Client: A tryptophan in a loop stands out at this site on a universal stress protein family member from Actinomycetota. I have an 80-residue minibinder designed against it.

The target is: MSIYNRILVPIEGTETDAPVLEHVGRLAALCAAEVVLLRVAHYHTRDQRVCEVEDAERDLARAAEQLRSRGLEVRTLLRSGEPQHVIVQQAEELVPDLIAMATHGHGWAKRMVLGSVADHVRHNTDVPLLLLKGRGGRE

The starting binder is: EEEEEEFEEEDEDEDYDAILYVPAKDEQGRRYRVAVVIVNEEDEDGRPSRRVRVFYPPGIDSGHLRLLRQILRVYRALFR

Co-folded model of the target and the binder:
């Protein structure tokens, strides 16, 4: 009996996507879950819109191919707006069993610092939230 | 399998891969979230090792504990 059937995965188009896609790929395979990839494009002008949409489409296509190469069922969603609000809205519409996303925060006990997007999502949905630490730029 | 019920001070050198927040209710129906933390550490031979720690307040309902154990089994397999 699977604990997850649908996992909503917001991606950023940055290096933090790699550990998210790796772990979610294995989790979805273990649970036979569908993955819904979400990319939120943010822009203020028509010129920015063209570039941002093209980047977002490329990011989604690349991530989807990675997951589909593992035999997973993958949907892609492109939205515009503020990520924290869009993620909550999509959780309300899709009713996923899990939201899995990157965190840029530090600590986890006394003074856990989440990114503002993750913190907003945590406070505004009842869907279980998996936060995966993004790979830092440490050398 | 071990379960940890205590809250620990932050260890600045402790590395983690993931945090899972699971919504839950106490016996009075008050909502809260259980945190499941996947911690990176080294075993006795210096090899990478992962440990699952669970943090929840006293009074968590027994039905939630059973569900939590099922969730933990999956995440231990995922991060082993």
């Amino acid at each position: 009996m699977s604990i997850y059937n649908r996992i909503l995965v917001p991606i950023e188009g940055t290096e933090t996507d790699a550990p998210v896609l790796e772990h979610v790929g294995r989790l979805a395979a273990l649970c036979a879950a569908e993955v819904v990839l979400l990319r939120v494009a943010h822009y203020h002008t028509r010129d920015q819109r063209v570039c941002e949409v093209e980047d977002a489409e490329r990011d989604l296509a690349r991530a989807a191919e990675q997951l589909r190469s593992r035999g997973l069922e993958v949907r892609t969603l492109l939205r515009s707006g503020e990520p924290q609000h869009v993620i909550v809205q999509q959780a309300e519409e899709l009713v996923p069993d899990l939201i899995a996303m990157a965190t840029h925060g530090h600590g986890w006990a006394k003074r856990m610092v989440l990114g503002s997007v993750a913190d907003h999502v945590r406070h505004n949905t009842d869907v279980p939230l998996l936060l995966l630490k993004g790979r830092g730029g440490r050398e | 399998e071990e379960e940890e019920e205590e809250f620990e001070e932050e260890d600045e050198d402790e590395d983690y891969d993931a945090i899972l927040y699971v919504p839950a209710k106490d016996e009075q129906g008050r909502r809260y979230r259980v945190a499941v933390v996947i911690v990176n550490e080294e075993d006795e031979d210096g090899r990478p090792s992962r440990r699952v720690r669970v943090f929840y307040p006293p009074g968590i309902d027994s039905g939630h504990l059973r569900l939590l154990r099922q969730i933990l089994r999956v995440y231990r397999a995922l991060f082993r």

How do they meet?

Consultant: Every structure and effect here is computed rather than measured, resting on a prediction model's assessment of the interface. The binder's first strand pairs with the backbone of target L129, L131 and K133. Its sheet rests against that tryptophan, W108, while its helix covers target I3, Y4, L27 and L30.

Client: What does Y16D do, in the binder loop before the first strand?

Consultant: It is predicted to diminish binding. Tyrosine lies against target W108 and K133, whereas aspartate only grazes H23 and K133. Losing a large nonpolar surface probably costs more than binder I19 recovers through new contacts with target M112 and L131.

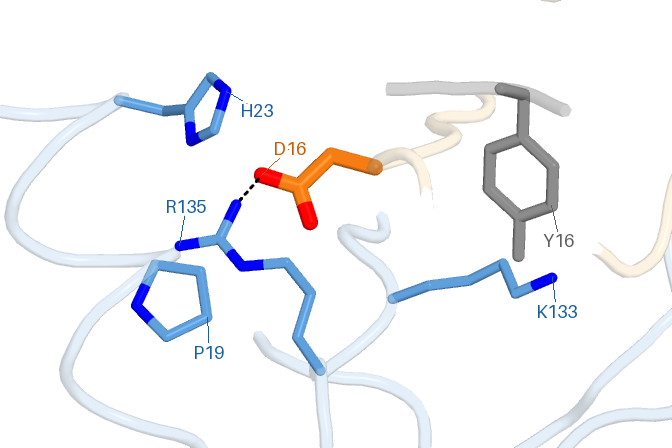
Y16D, with the old side chain gray, the new one orange, and target residues including H23 and K133 blue. These views use one predicted model apiece and draw its polar contacts as dashes; the text counts only contacts that most of the models share.

Client: And V74Q, in the binder's helix?

Consultant: This variant ranks worse. Valine touches target I3, while glutamine meets L30 instead. Binder Y75 also loses target Y4, and L78 loses its backbone hydrogen bond to target R26. A polar amide seems to unsettle this greasy patch.

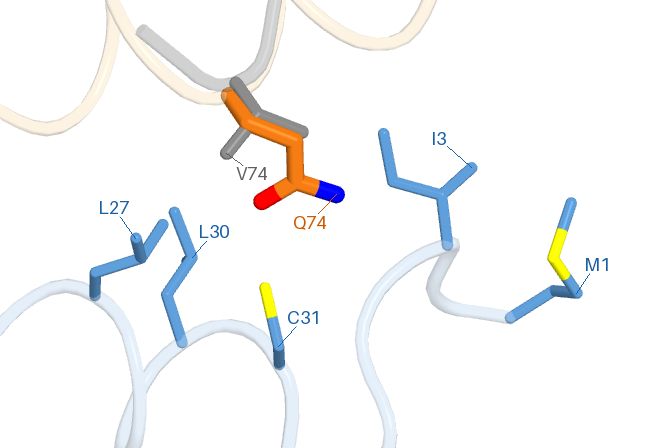
V74Q with target I3, L27 and L30.

Client: What about P23A, in the first strand?

Consultant: Predicted affinity decreases. Proline covers target D126 and P128, but alanine reaches only D126, so it may leave too much space unfilled.

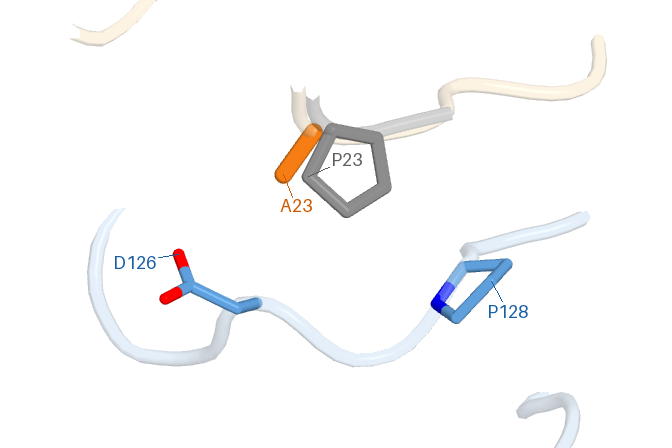
P23A with target D126 and P128.

Client: How does the loop mutation E14A fare?

Consultant: It ranks about the same. Glutamate leans on target W108 and alanine makes no lasting contact, suggesting that this interaction adds little.

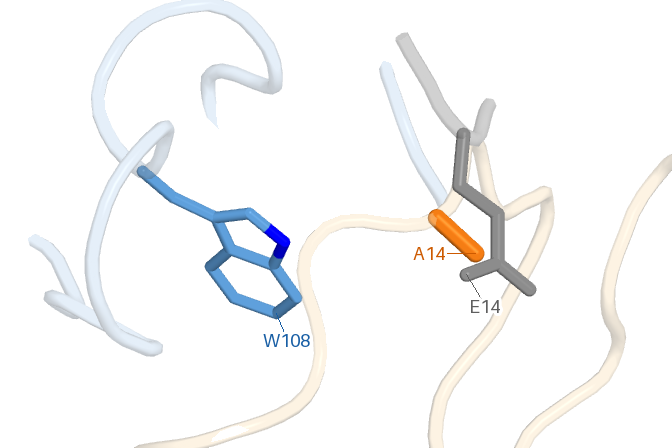
E14A with target W108.

Client: Suppose E14D+D17S+L20F changes that loop and the first strand together?

Consultant: It ranks far worse. The binder cannot be placed reliably, so there are no new contacts to interpret. Beforehand, E14 touches target W108, D17 pairs with target K133, and L20 sits on target L130. This variant cannot apportion the blame.

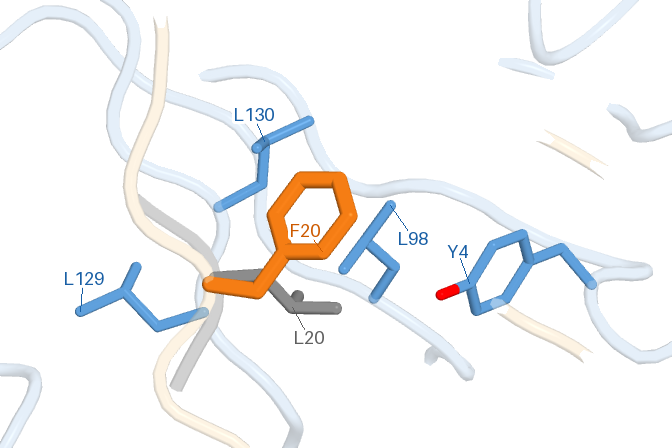
L20F with target Y4, L98 and L130.

Client: And D15N+Y16F+R31E, spanning the loop and second strand?

Consultant: Predicted affinity is essentially unchanged. Binder D15 and R31 give up salt bridges to target K133 and D126, and E31 puts a negative charge near D126. Meanwhile F16 nestles against target G107, M112 and K133. Either those bridges matter little or the phenylalanine compensates.

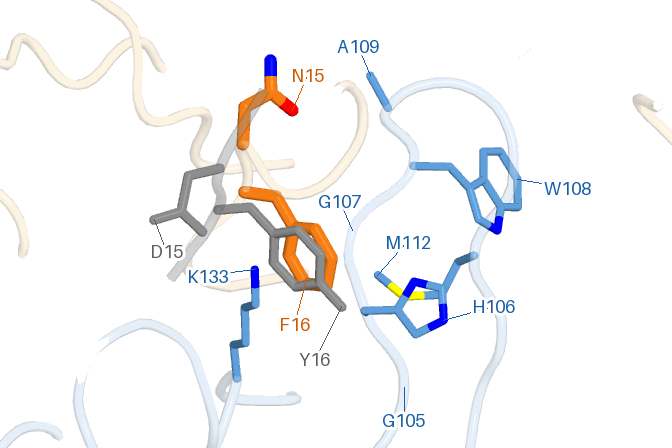
Y16F and D15N with target G107, W108, M112 and K133.

Client: What happens with L78K, near the end of the helix?

Consultant: It underperforms in silico. Leucine fits against target R26, L27 and L30, with a backbone hydrogen bond to R26. Lysine keeps none of this, the binder shifts, and its Y75 leaves target Y4 and L130 for H23. A charge probably suits this leucine-rich surface poorly.

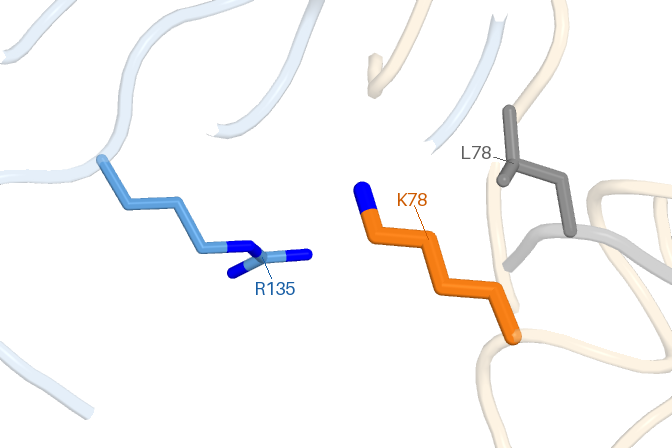
L78K with target R135.

Client: Back in the loop, what about D15E?

Consultant: It is computed to be neutral. The salt bridge to target K133 gives way to a faint touch on G107, while binder Y16 and I19 gain some packing. Again that bridge looks dispensable.

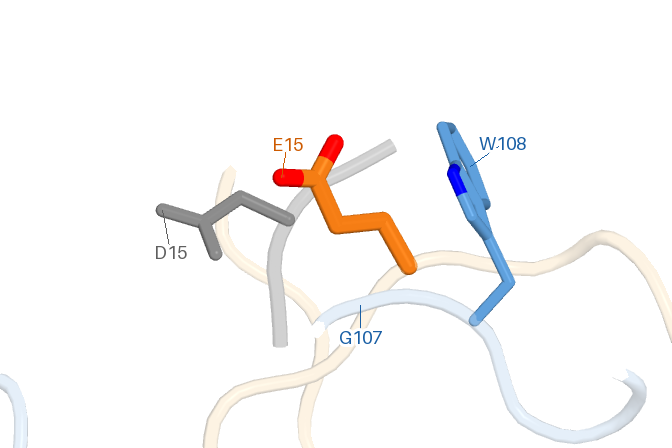
D15E with target G107 and W108.

Client: How does L20Y do, in the middle of the first strand?

Consultant: Predicted affinity decreases sharply. Leucine rests on target L130, but with tyrosine no trustworthy arrangement emerges. Since the variant containing L20F behaves likewise, an aromatic ring may be too bulky here. The starting binder remains the best design so far.

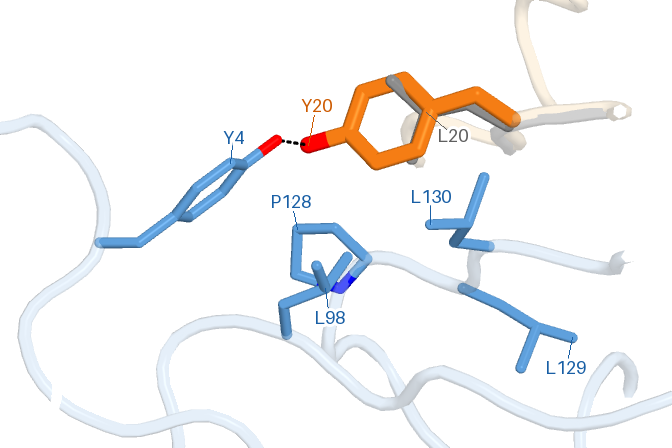
L20Y with target Y4, L98 and L130.

Client: And F79V, at the end of the helix?

Consultant: It is predicted to boost binding, giving a new best design so far on which the next variants build. Phenylalanine contacts target H23, whereas valine has no consistent partner on the target. The contacts do not explain the gain.

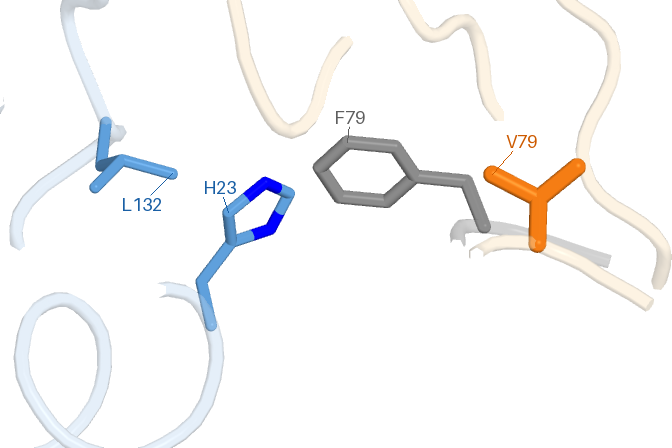
F79V with target H23 and L132.

Client: What do the loop mutations E9G+Y16I+R80K do?

Consultant: The ranking hardly moves, so they are not kept. G9 newly brushes target K110, I16 trades tyrosine's packing on target K133 for glancing contacts, and K80 drops a marginal contact with target R26.

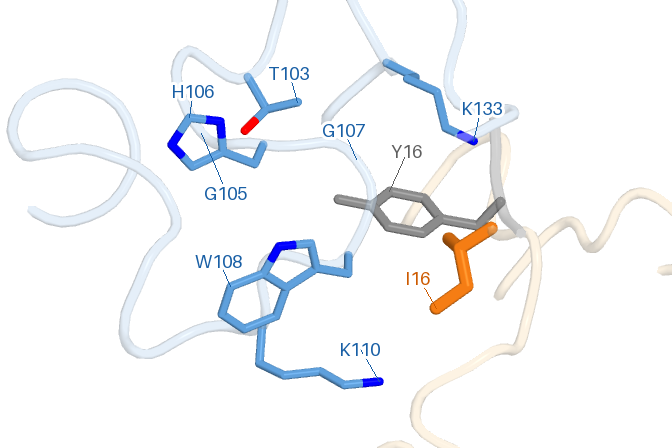
Y16I with target W108, K110 and K133.

Client: What about I71W, within the helix?

Consultant: It is computed to be strongly unfavorable. Isoleucine sits on target I3. Tryptophan reaches Y4 too, but the binder moves, its V74 loses I3, and its Y75 loses the hydrogen bond to Y4. The large ring apparently displaces its neighbors.

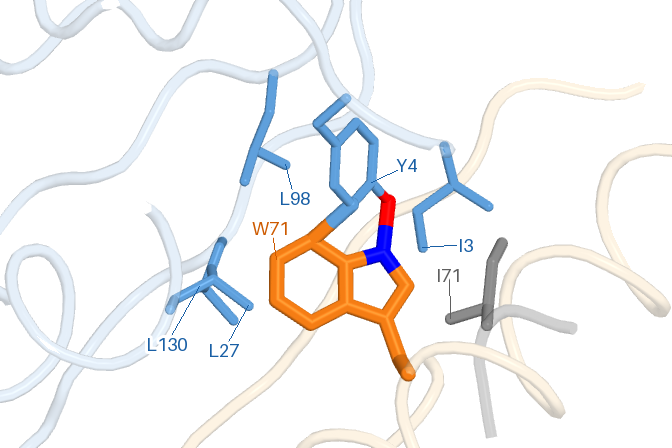
I71W with target I3, Y4 and L130.

Client: Returning to the first strand, how does P23R compare?

Consultant: It ranks level with the best design so far, and proline stays. Arginine gives up target P128 but forms a salt bridge with D126 and a hydrogen bond to the R122 backbone. These may repay the lost packing, as alanine cannot.

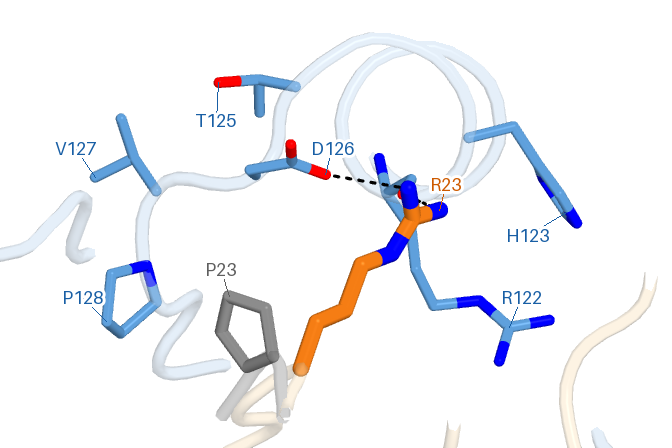
P23R with target R122, D126 and P128.

Client: And Y16I+P23R+L78V, across loop, strand and helix?

Consultant: The combination is predicted to diminish binding. I16 contacts target W108 instead of K133, R23 bridges to target D126, and V78 keeps leucine's partners, though the binder shifts. The shorter valine is a plausible cause, since the other mutations appear in neutral variants, but it is not isolated.

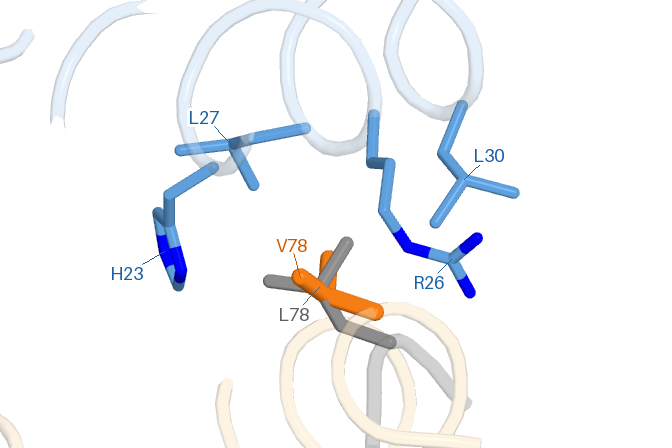
L78V with target H23, R26, L27 and L30.

Client: What does I19V+V22T+Y75M do to the first strand and helix?

Consultant: It outperforms in silico and becomes the best design so far, with all three carried forward. V19 keeps its backbone pairing and target W108, while its side chain exchanges target M112 for L131. T22 newly skims target P128. M75 only grazes target Y4, giving up tyrosine's hydrogen bond and packing. Binder A18 and Q70 gain contacts with target L132 and I3, respectively. This variant alone cannot assign credit.

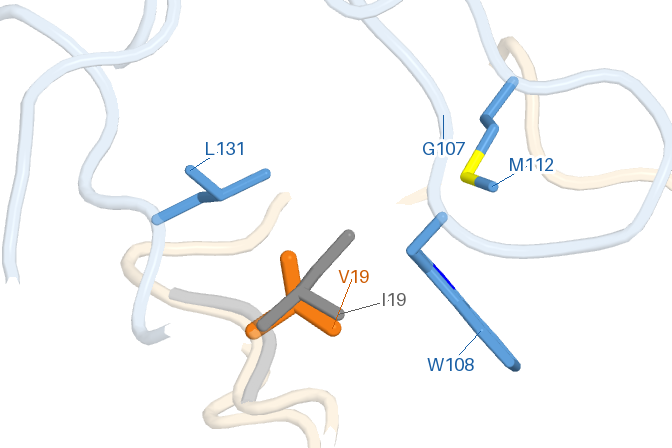
I19V with target W108, M112 and L131.

Client: What if V19I puts the isoleucine back?

Consultant: Predicted affinity decreases, so valine stays. Isoleucine keeps the backbone bond to target L131 but loses the packing on W108 and L131, and binder A18 loses target L132. Valine therefore contributes in this background, perhaps because its smaller size lets the strands settle together.

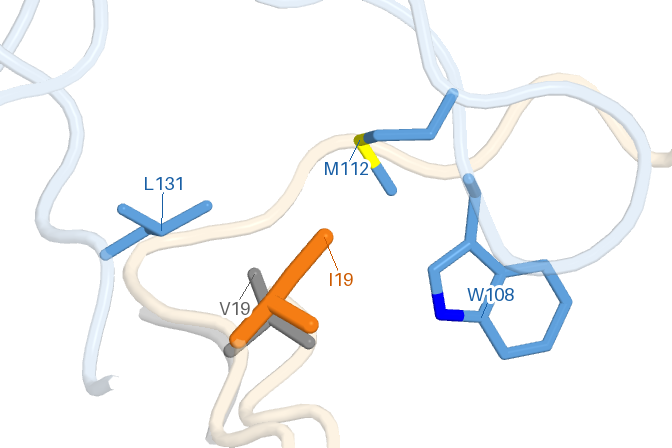
V19I with target W108, M112 and L131.

Client: And D17N+Y21F+Q70R, also in the first strand and helix?

Consultant: It underperforms heavily in silico. N17 and F21 preserve the strand pairing, and R70 keeps target I3 while adding a hydrogen bond to the M1 backbone. Lacking a hydroxyl, however, F21 loses tyrosine's bond to the target W108 backbone and swaps M112 for R122. That could explain the drop, although the other mutations may share responsibility.

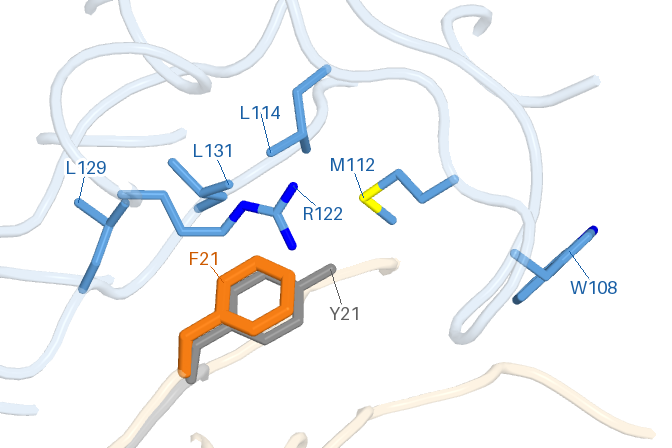
Y21F with target W108, M112, R122 and L131.

Client: Which design is best overall?

Consultant: It carries I19V+V22T+Y75M+F79V, ranks far better than the start, and has a confidently predicted interface.

Its sequence is: EEEEEEFEEEDEDEDYDAVLYTPAKDEQGRRYRVAVVIVNEEDEDGRPSRRVRVFYPPGIDSGHLRLLRQILRVMRALVR

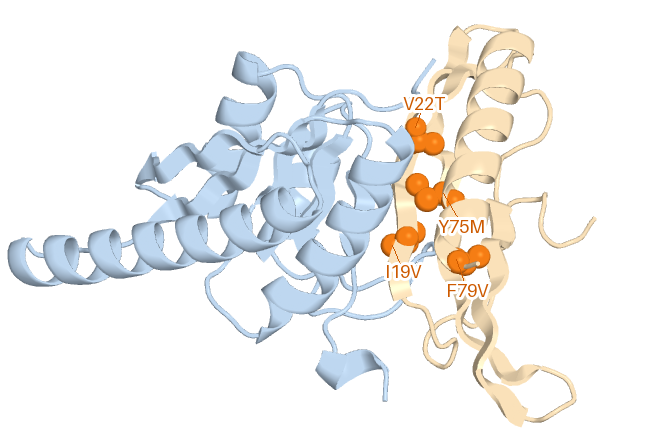
The final complex, with the target pale blue, the binder pale orange, and the I19V+V22T+Y75M+F79V side chains as orange spheres.

Client: So what does this target want from a binder?

Consultant: The predictions favor a strand whose positions 17, 19 and 21 pair with the backbone of target K133, L131 and L129. Along it, they prefer compact valine at 19 and leucine at 20, and probably tyrosine at 21, whose hydroxyl can reach the W108 loop. Position 23 accepts proline or arginine better than alanine. Binder V37 and F55 also rest on target W108, though no variant probes them.

On the helix, they favor moderately sized aliphatic residues: I71 and V74 against target I3, and L78 against target R26, L27 and L30. Valine beats phenylalanine at 79 for unclear reasons, and methionine is accepted at 75 alongside the strand mutations.

The things to avoid appear to be aromatic bulk at 20, tryptophan at 71, and polar or charged replacements at 16, 74 and 78. Peripheral salt bridges seem to matter less to predicted binding than strand pairing and closely fitting nonpolar side chains.